# Fitting a nanobody to a Streptomyces thioesterase

Our starting design was a 121-residue nanobody that lay across a largely hydrophobic surface of its target, a thioesterase II family protein from Streptomyces, or possibly one domain of it.

Target sequence: MTRYLRRGGPRHDGRLRMFCFPYAGGGASAYAGWQRWLGTGIEVLPVQLPGREGRMTEPRFTDLPALVADLDRELGEELDHPHVLFGHSMGALIAFALAQHRRARGERLPLALLLGAHHGRGHV

Starting nanobody: QVQLVESGGGLVQAGGSLRLSCAASGYIGSILAMGWFRQAPGKEREGVAAMFLSVGFPLYADSVKGRFTISRDKGKNTVYLQMDSLKPEDTATYYCAALFESGGDGFKPQWGQGTQVTVSS

Folding the sequences together gives this model.
């Protein structure tokens, strides 16, 4: 059981998995209620990062490649199942970098990257 | 004030088709996903289809897979539900739902008022 996932997931029931990465200033709790909203066809797995919420006493990663390598090490077994990665803002950067890291290593890739809108800069 | 406007419901014979649409307006920020739920009398509301708009990634309930297709207009916050090979069991009120970005406070779902779909045998 990794500290990147909350207790009780994944359920190993054959469902597609959605790993959801928090945005800057947020945590896994930003995804509370998403499982109910998205229904039973997909398992929603909010990711808890060091330095946030229940991991507040752990230092934050300041180096994206280092965070991504740690995610791959700790979540790799769970990512070897059909999945998608969701991220908004900072979470989108993490999701993208994790997919690229796994691609470079010949590991299972997500079926899709579900990347949220820009920080509003795309509207200027 | 966020508004979700559904249309396209109605009465249809089994085996027929309907196309639902939902347009979102009056929001601040971005919509991450839009989808459809349904509720038949005496039953719980269930998810039917959803789409994450950034890449057009669809999700379907097993009961409608292969019969229903969710789609969108690129550049608009409008989604459609093409409902083919309709069965009496598809009779329900169909609700549009959208997941809105709330300015760093997380993500907030919003619901439409619903449109009736009735499939007669």
């Amino acid at each position: 059981m990794t500290r990147y996932l909350r207790r009780g997931g994944p359920r190993h029931d054959g469902r597609l998995r959605m790993f959801c990465f928090p945005y800057a200033g947020g945590g896994a709790s930003a995804y509370a209620g998403w499982q109910r909203w998205l229904g039973t066809g997909i398992e929603v797995l909010p990711v808890q990062l060091p330095g946030r919420e229940g991991r507040m006493t752990e230092p934050r990663f300041t180096d994206l490649p280092a965070l991504v390598a740690d995610l791959d090490r700790e979540l790799g077994e769970e990512l070897d199942h059909p999945h998608v990665l969701f991220g908004h803002s900072m979470g989108a950067l993490i999701a993208f970098a994790l997919a690229q890291h796994r691609r470079a290593r010949g590991e299972r890739l997500p079926l899709a990257l579900l990347l949220g809108a820009h920080h509003g800069r795309g509207h200027v | 004030q966020v508004q979700l406007v559904e249309s396209g419901g109605g009465l249809v014979q089994a085996g027929g088709s309907l196309r639902l649409s939902c347009a979102a307006s009056g929001y601040i920020g971005s919509i991450l996903a839009m989808g459809w739920f349904r509720q038949a009398p005496g039953k719980e509301r269930e998810g039917v289809a959803a789409m994450f708009l950034s890449v057009g990634f669809p999700l379907y309930a097993d009961s409608v897979k292969g019969r229903f297709t969710i789609s969108r207009d690129k550049g608009k916050n409008t989604v459609y539900l093409q409902m083919d090979s309709l069965k009496p069991e598809d009779t329900a009120t169909y609700y549009c739902a959208a997941l809105f970005e709330s300015g760093g406070d997380g993500f907030k779902p919003q619901w439409g008022q619903g449109t009736q779909v009735t499939v007669s045998s």

Every structure and binding effect described here was predicted by computation, and none was measured. Numbering runs sequentially along each chain, without an antibody scheme.

From the binder's CDR2 loop, Phe52 rested on target Met18, Trp34, Leu38, Phe86 and Leu114, while Phe57 covered target Leu16, Val84, Ala112 and Leu114. From CDR3, Phe107 sat among the rings of target Tyr23, Tyr31, Trp34, Phe86 and His88. Binder Ala33, Phe37, Leu99 and Trp111 gathered around Trp37, on a target helix.

Each step altered the best design so far, which we will call the parent sequence.

## Step 1: A33I/F52L

Binder Ala33, in CDR1, touched target Trp37, and Phe52 lay between the target's helix and strands. The binder received A33I/F52L, and the predicted outcome was an improvement. This became the parent sequence.

The pose shifted. Ile33 reached target Trp37, Leu38 and Leu114, while Leu52 met only Val84. Binder Gly47 and Asp62 gained hydrogen bonds to target Arg36 and Thr40, though binder Phe57 lost its strand contacts. Isoleucine's longer reach may have helped, but neither substitution was tested alone.

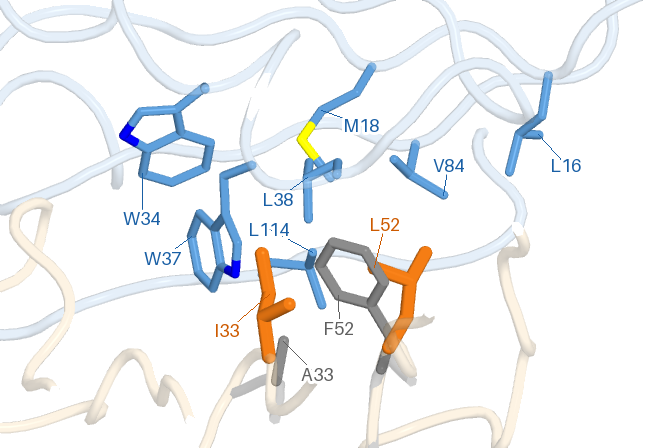
A33I/F52L near target Trp37, Leu38, Val84 and Leu114, with the old binder laid onto the new pose, old side chains gray, new ones orange and target residues blue. These views use one predicted model apiece and draw its polar contacts as dashes; the description keeps to bonds found in a majority of the models.

## Step 2: L52M/G104Q

Binder Leu52 contacted target Val84, and the backbone of Gly104, in CDR3, hydrogen-bonded to target His88. With L52M/G104Q, predicted affinity was compromised, so the parent sequence stayed.

In a shifted pose, Met52 lay on target Leu114, Gln104 found no lasting partner, and the bonds to target Arg36 and Thr40 disappeared. Glycine may have allowed a backbone shape that glutamine disfavors.

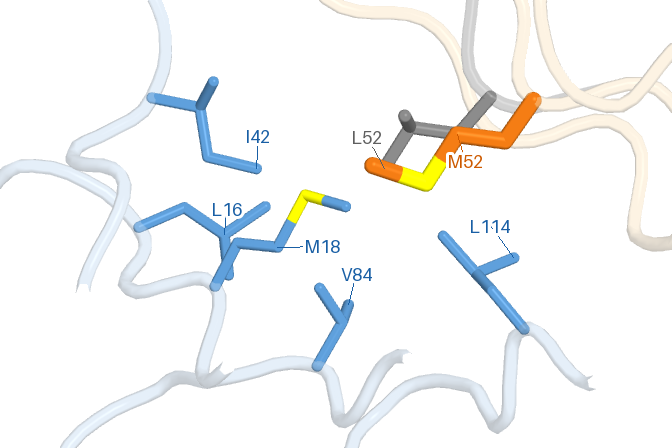
L52M beside target Met18, Val84 and Leu114.

## Step 3: E101F

Binder Glu101, in CDR3, shared a backbone-to-backbone hydrogen bond with target Ala117. E101F weakened modelled binding and was set aside.

The new ring reached target Tyr23, His88 and His118, but the binder moved, losing its bond to target Arg36 and the contact between its Ile33 and target Leu114. Those losses apparently outweighed the aromatic packing.

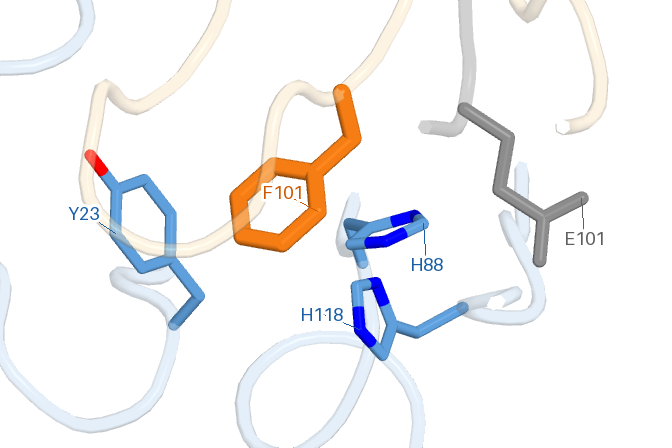
E101F with target Tyr23, His88 and His118, the old binder laid onto the new pose.

## Step 4: S102T/P109R

In CDR3, Ser102 grazed target Ala117 and Pro109 leaned on target Trp37. Introducing S102T/P109R gave a large decline in predicted binding, and the pair was dropped.

The variant could not be placed reliably. Trading a compact, rigid proline for a long, charged arginine may have disturbed the packing on tryptophan, although threonine could share the blame.

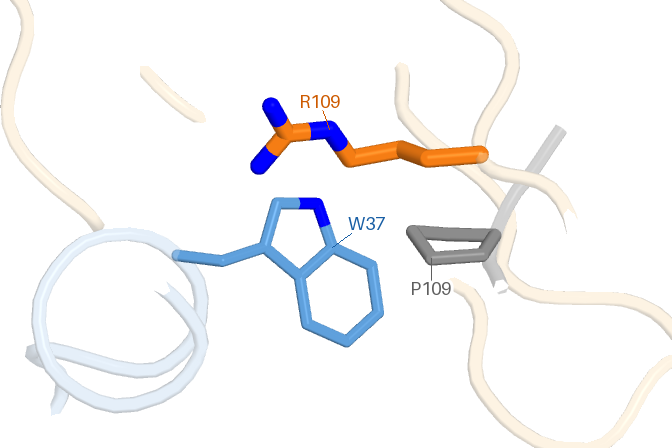
P109R beside target Trp37.

## Step 5: I33L/G106L

Binder Ile33 contacted target Trp37, Leu38 and Leu114, while Gly106, in CDR3, skimmed target Phe86 and His88. The change was I33L/G106L, and the computed outcome was a steep decline. The parent sequence stood.

No dependable pose emerged. Leucine might have crowded the space glycine occupied, or its different branching might have fitted poorly at position 33.

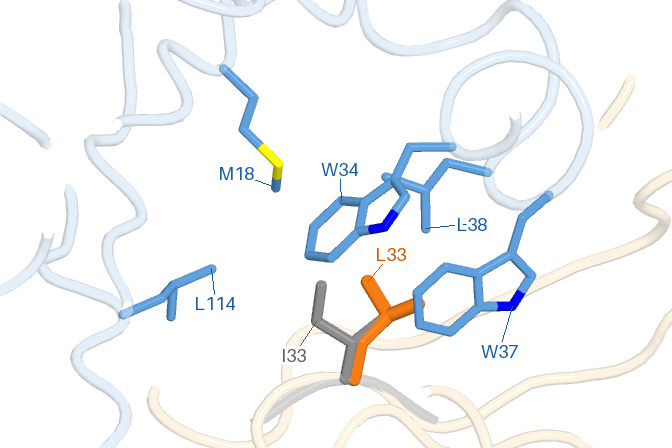
I33L near target Trp37, Leu38 and Leu114, the variant laid onto the earlier pose.

## Step 6: L99R/F100A

In CDR3, Leu99 nestled against target Trp34, Trp37 and Phe86, whereas Phe100 had no persistent target contact. Predicted affinity for L99R/F100A was severely compromised, and neither substitution was kept.

The binder's placement became uncertain. Burying a charge in that hydrophobic patch was a plausible cost, and losing Phe100 may also have changed the loop's shape.

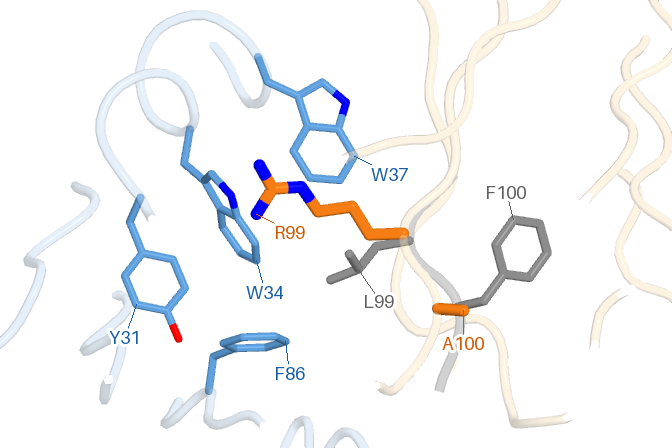
L99R/F100A with target Tyr31, Trp34, Trp37 and Phe86, the variant laid onto the earlier pose.

## Step 7: L32V/G104H

Binder Leu32, in CDR1, rested on target Leu114, and Gly104 made its backbone bond to target His88. L32V/G104H greatly weakened predicted binding and was discarded.

Val32 met target Phe86 instead, and His104 held no steady contact. The bonds to target Arg36 and Thr40 went too, as did binder Leu99's contact with Phe86. The missing hydrogen bonds offered a likely explanation.

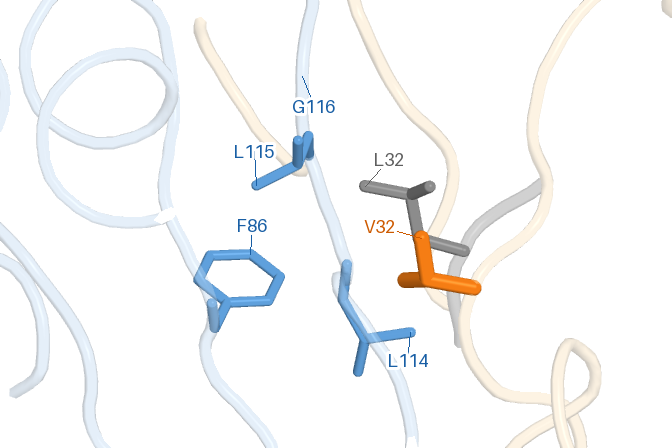
L32V beside target Phe86, Leu114, Leu115 and Gly116.

## Step 8: L32Y/L52Q

Binder Leu32 and Leu52 touched target Leu114 and Val84, respectively. Introducing L32Y/L52Q brought a sharp decline in expected binding, leaving the parent sequence in place.

There was no trustworthy pose to inspect. Both substitutions brought polar groups toward nonpolar strand residues, and tyrosine added bulk, so either could have hurt.

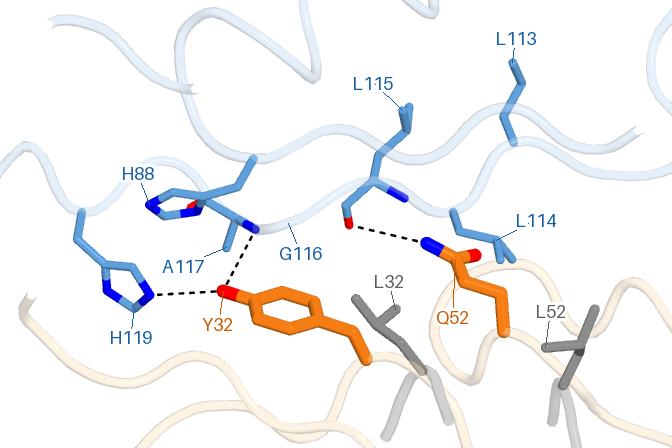
L32Y/L52Q with target His88 and the stretch from Leu113 to Ala117.

## Step 9: L32S/F57Y

Binder Leu32 lay against target Leu114, and binder Phe57 against target Leu16. The binder received L32S/F57Y, and the predicted outcome was a large decline. The pair was rejected.

The complex was too uncertain for assigning contacts. Serine probably gave up hydrophobic packing, while tyrosine's hydroxyl may have lacked a partner.

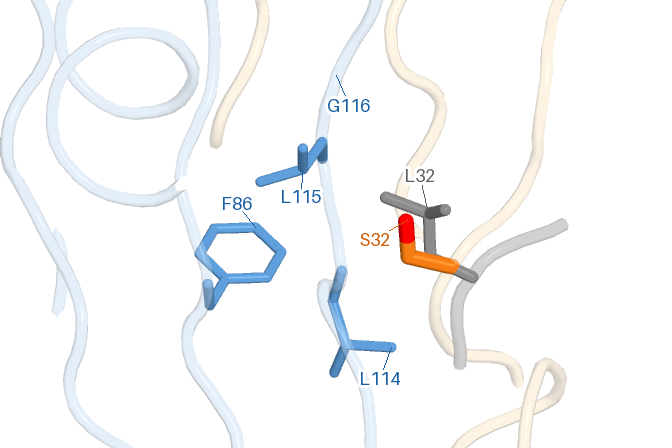
L32S near target Phe86 and Leu114.

## Step 10: V55I

Binder Val55, in CDR2, sat against Ala112 on a target strand. With V55I, computed affinity was badly compromised, so valine stayed.

A single extra methylene left the binder without a reliable pose. Space may have been tight here, but the contacts did not explain so large an effect.

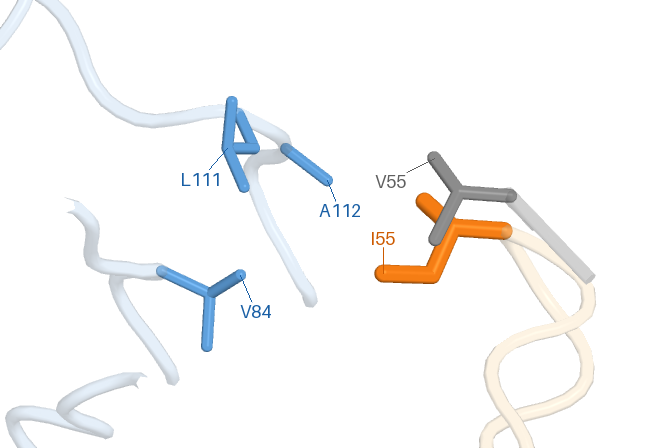
V55I beside target Val84, Leu111 and Ala112.

## Step 11: E101F/P109Y

Binder Glu101 bonded through its backbone to target Ala117, and binder Pro109 touched target Trp37. E101F/P109Y strongly weakened modelled binding and was not retained.

No convincing pose was found. E101F alone had done less harm in this parent sequence, which suggested an added cost from replacing the proline, perhaps through crowding or lost loop rigidity.

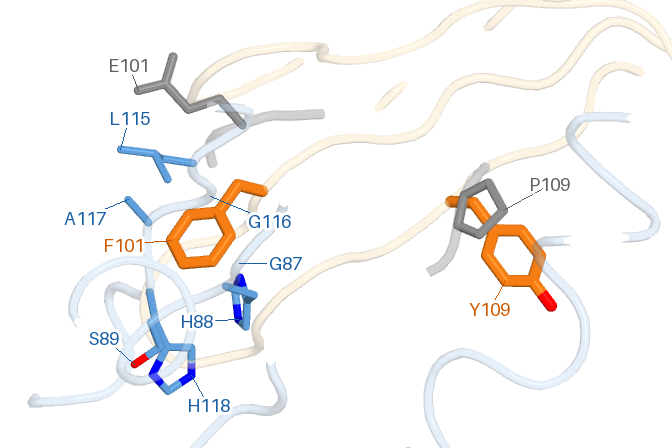
E101F/P109Y near target His88, Ala117 and His118, the variant laid onto the earlier pose.

## Step 12: G104H

Binder Gly104, whose backbone bonded to target His88, was now changed by itself. Introducing G104H produced a large decline in predicted binding, and glycine remained.

The pose was unresolved, but here the loss belonged to one substitution. Together with steps 2 and 7, it suggested that this loop needed glycine's small size or backbone freedom.

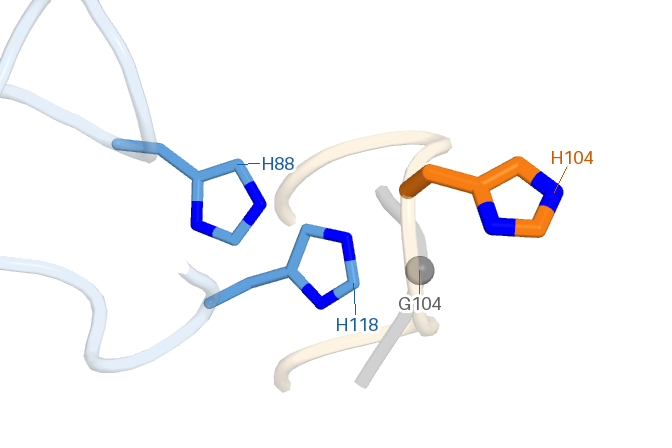
G104H with target His88 and His118.

## Step 13: S54L/A97V

Ser54, in CDR2, brushed target Ala112 and Leu114, and Ala97, in CDR3, just reached target Trp37. The change was S54L/A97V, and the computed outcome was a steep decline. The parent sequence held.

The variant had no well-defined placement. Both side chains had grown, so perhaps those light contacts had not meant spare room.

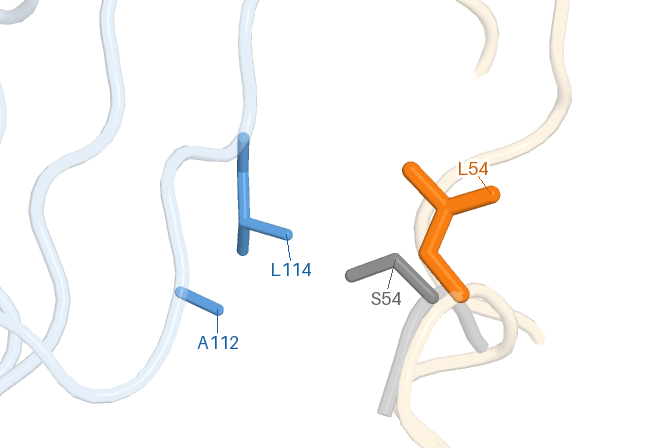
S54L beside target Ala112 and Leu114, the variant laid onto the earlier pose.

## Step 14: L52F/E101F

Binder Leu52 touched target Val84, and binder Glu101 had its backbone bond to target Ala117. Predicted affinity for L52F/E101F was improved. This became the parent sequence, now differing from the start by A33I/E101F.

The pose shifted again. The restored Phe52 covered target Met18, Leu38, Phe86 and Leu114, and Phe101 met target Tyr23 and His88. Binder Phe57 regained target Val84, Ala112 and Leu114, although the bonds to target Arg36 and Thr40 were lost.

Recall that E101F had hurt alongside Leu52. That variant differed from this one only at position 52, so the larger ring there probably supported a pose in which both loops could pack well.

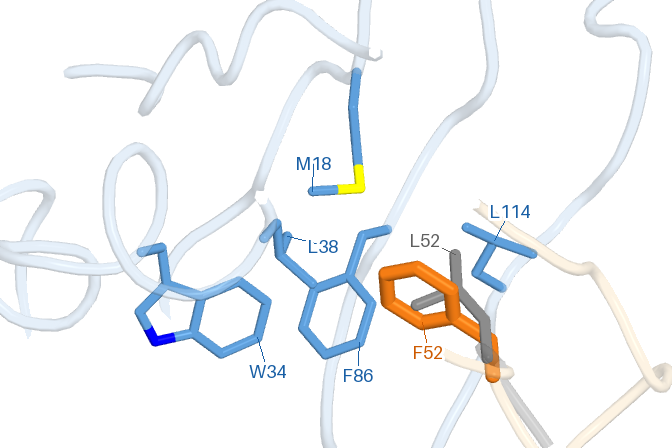
L52F among target Met18, Trp34, Leu38, Phe86 and Leu114, the old binder laid onto the new pose.

## Step 15: I33L/F57V

Binder Ile33 now contacted target Trp34 and Trp37, while Phe57 spanned target Leu16, Val84, Ala112 and Leu114. I33L/F57V greatly weakened predicted binding and was dropped.

Leu33 still reached target Trp37 and also met Leu38, but Val57 merely grazed Ala112. Losing the ring's broad coverage seemed the likelier cause, though the two substitutions were not separated.

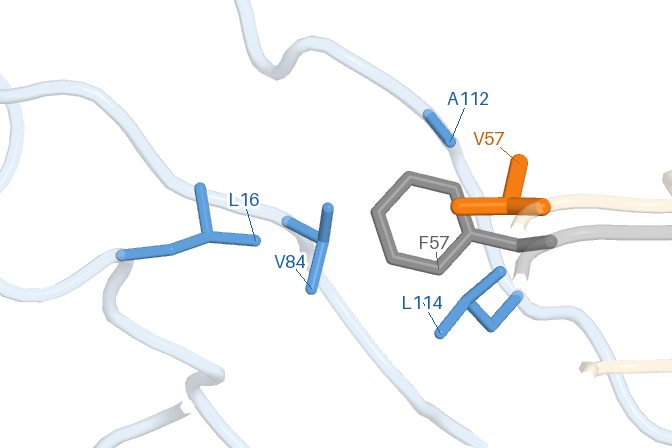
F57V with target Leu16, Val84, Ala112 and Leu114.

## Step 16: V55S

In this pose, binder Val55 only skimmed target Leu113 and Leu114. Introducing V55S gave essentially no shift in modelled binding, and the parent sequence kept valine.

Serine made the same faint contacts, suggesting that valine's hydrophobicity contributed little here.

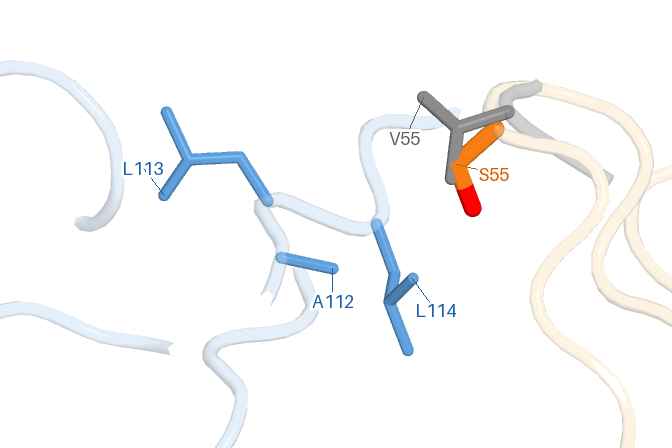
V55S beside target Ala112, Leu113 and Leu114.

## Step 17: V55Y/F107V

Binder Val55 lightly touched target Leu113 and Leu114, while Phe107 sat among target Tyr23, Ala30, Tyr31, Trp34, Phe86 and His88. The binder received V55Y/F107V, and the predicted outcome was a large decline. Neither was carried forward.

No credible pose remained. Valine probably could not fill the aromatic pocket, but tyrosine may also have crowded position 55, where enlargement had hurt in step 10.

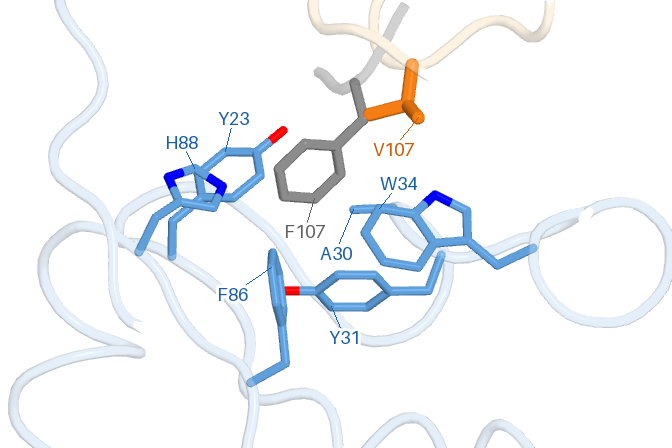
F107V among target Tyr23, Ala30, Tyr31, Trp34, Phe86 and His88.

## Step 18: L99I

Binder Leu99 rested on target Trp34 and Trp37. With L99I, computed affinity was improved, and the substitution was kept.

Ile99 touched the same tryptophans, while binder Leu32 gained a contact with target Phe86. Moving the branch closer to the backbone may have adjusted the neighboring packing while preserving hydrophobic character.

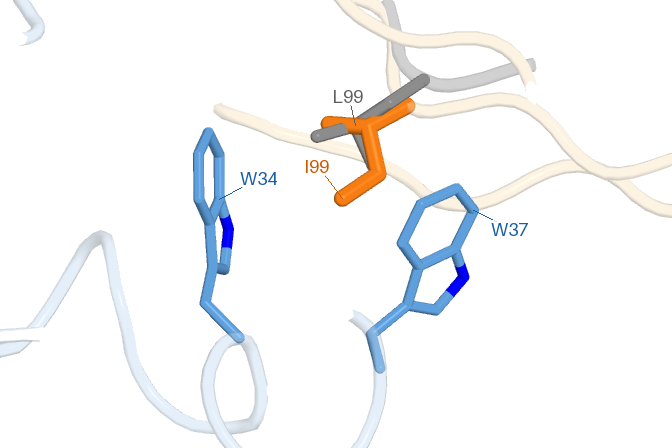
L99I against target Trp34 and Trp37.

## A33I/L99I/E101F and what the target wants

The best design overall carried A33I/L99I/E101F. It was predicted to bind far better than the start, with a confidently modelled interface.

Final sequence: QVQLVESGGGLVQAGGSLRLSCAASGYIGSILIMGWFRQAPGKEREGVAAMFLSVGFPLYADSVKGRFTISRDKGKNTVYLQMDSLKPEDTATYYCAAIFFSGGDGFKPQWGQGTQVTVSS

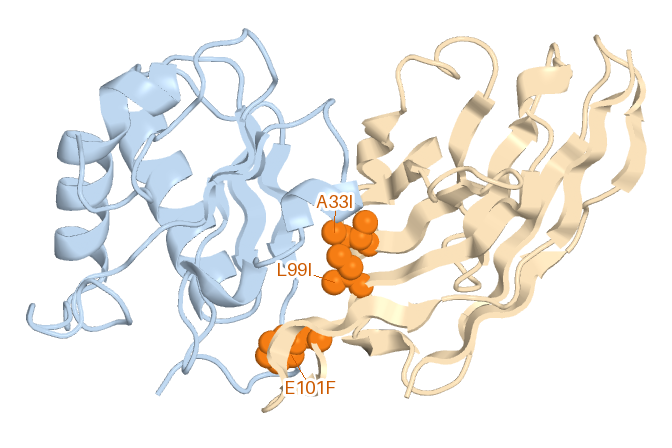
The whole final complex, with the target pale blue, the binder pale orange and the side chains of A33I/L99I/E101F as orange spheres.

So what should we take away? The predictions favored broad hydrophobic coverage, carried by phenylalanines. Binder Phe52 bridged target Leu38 and the strands, Phe57 covered the patch around target Val84 and Ala112, and Phe107 filled the aromatic pocket. Phe101 added packing against target Tyr23 and His88, but appeared in an improved design only alongside Phe52.

Against target Trp34 and Trp37, the predictions favored isoleucine at binder positions 33 and 99, with the cleaner evidence at 99. Binder Leu32, Phe37, Leu59 and Ala97 completed the nonpolar surface. Polar contacts included a salt bridge from binder Glu44 to target Arg36 and a hydrogen bond from binder Ser54 to the backbone of target Leu115.

The predictions also favored keeping glycine at binder position 104 and a small residue, valine or serine, at 55. More tentatively, because these substitutions came in pairs, they argued against shrinking the binder's Phe57 or Phe107, replacing Pro109, enlarging Ser54, Ala97 or Gly106, or putting polar or charged side chains at 32, 52 or 99.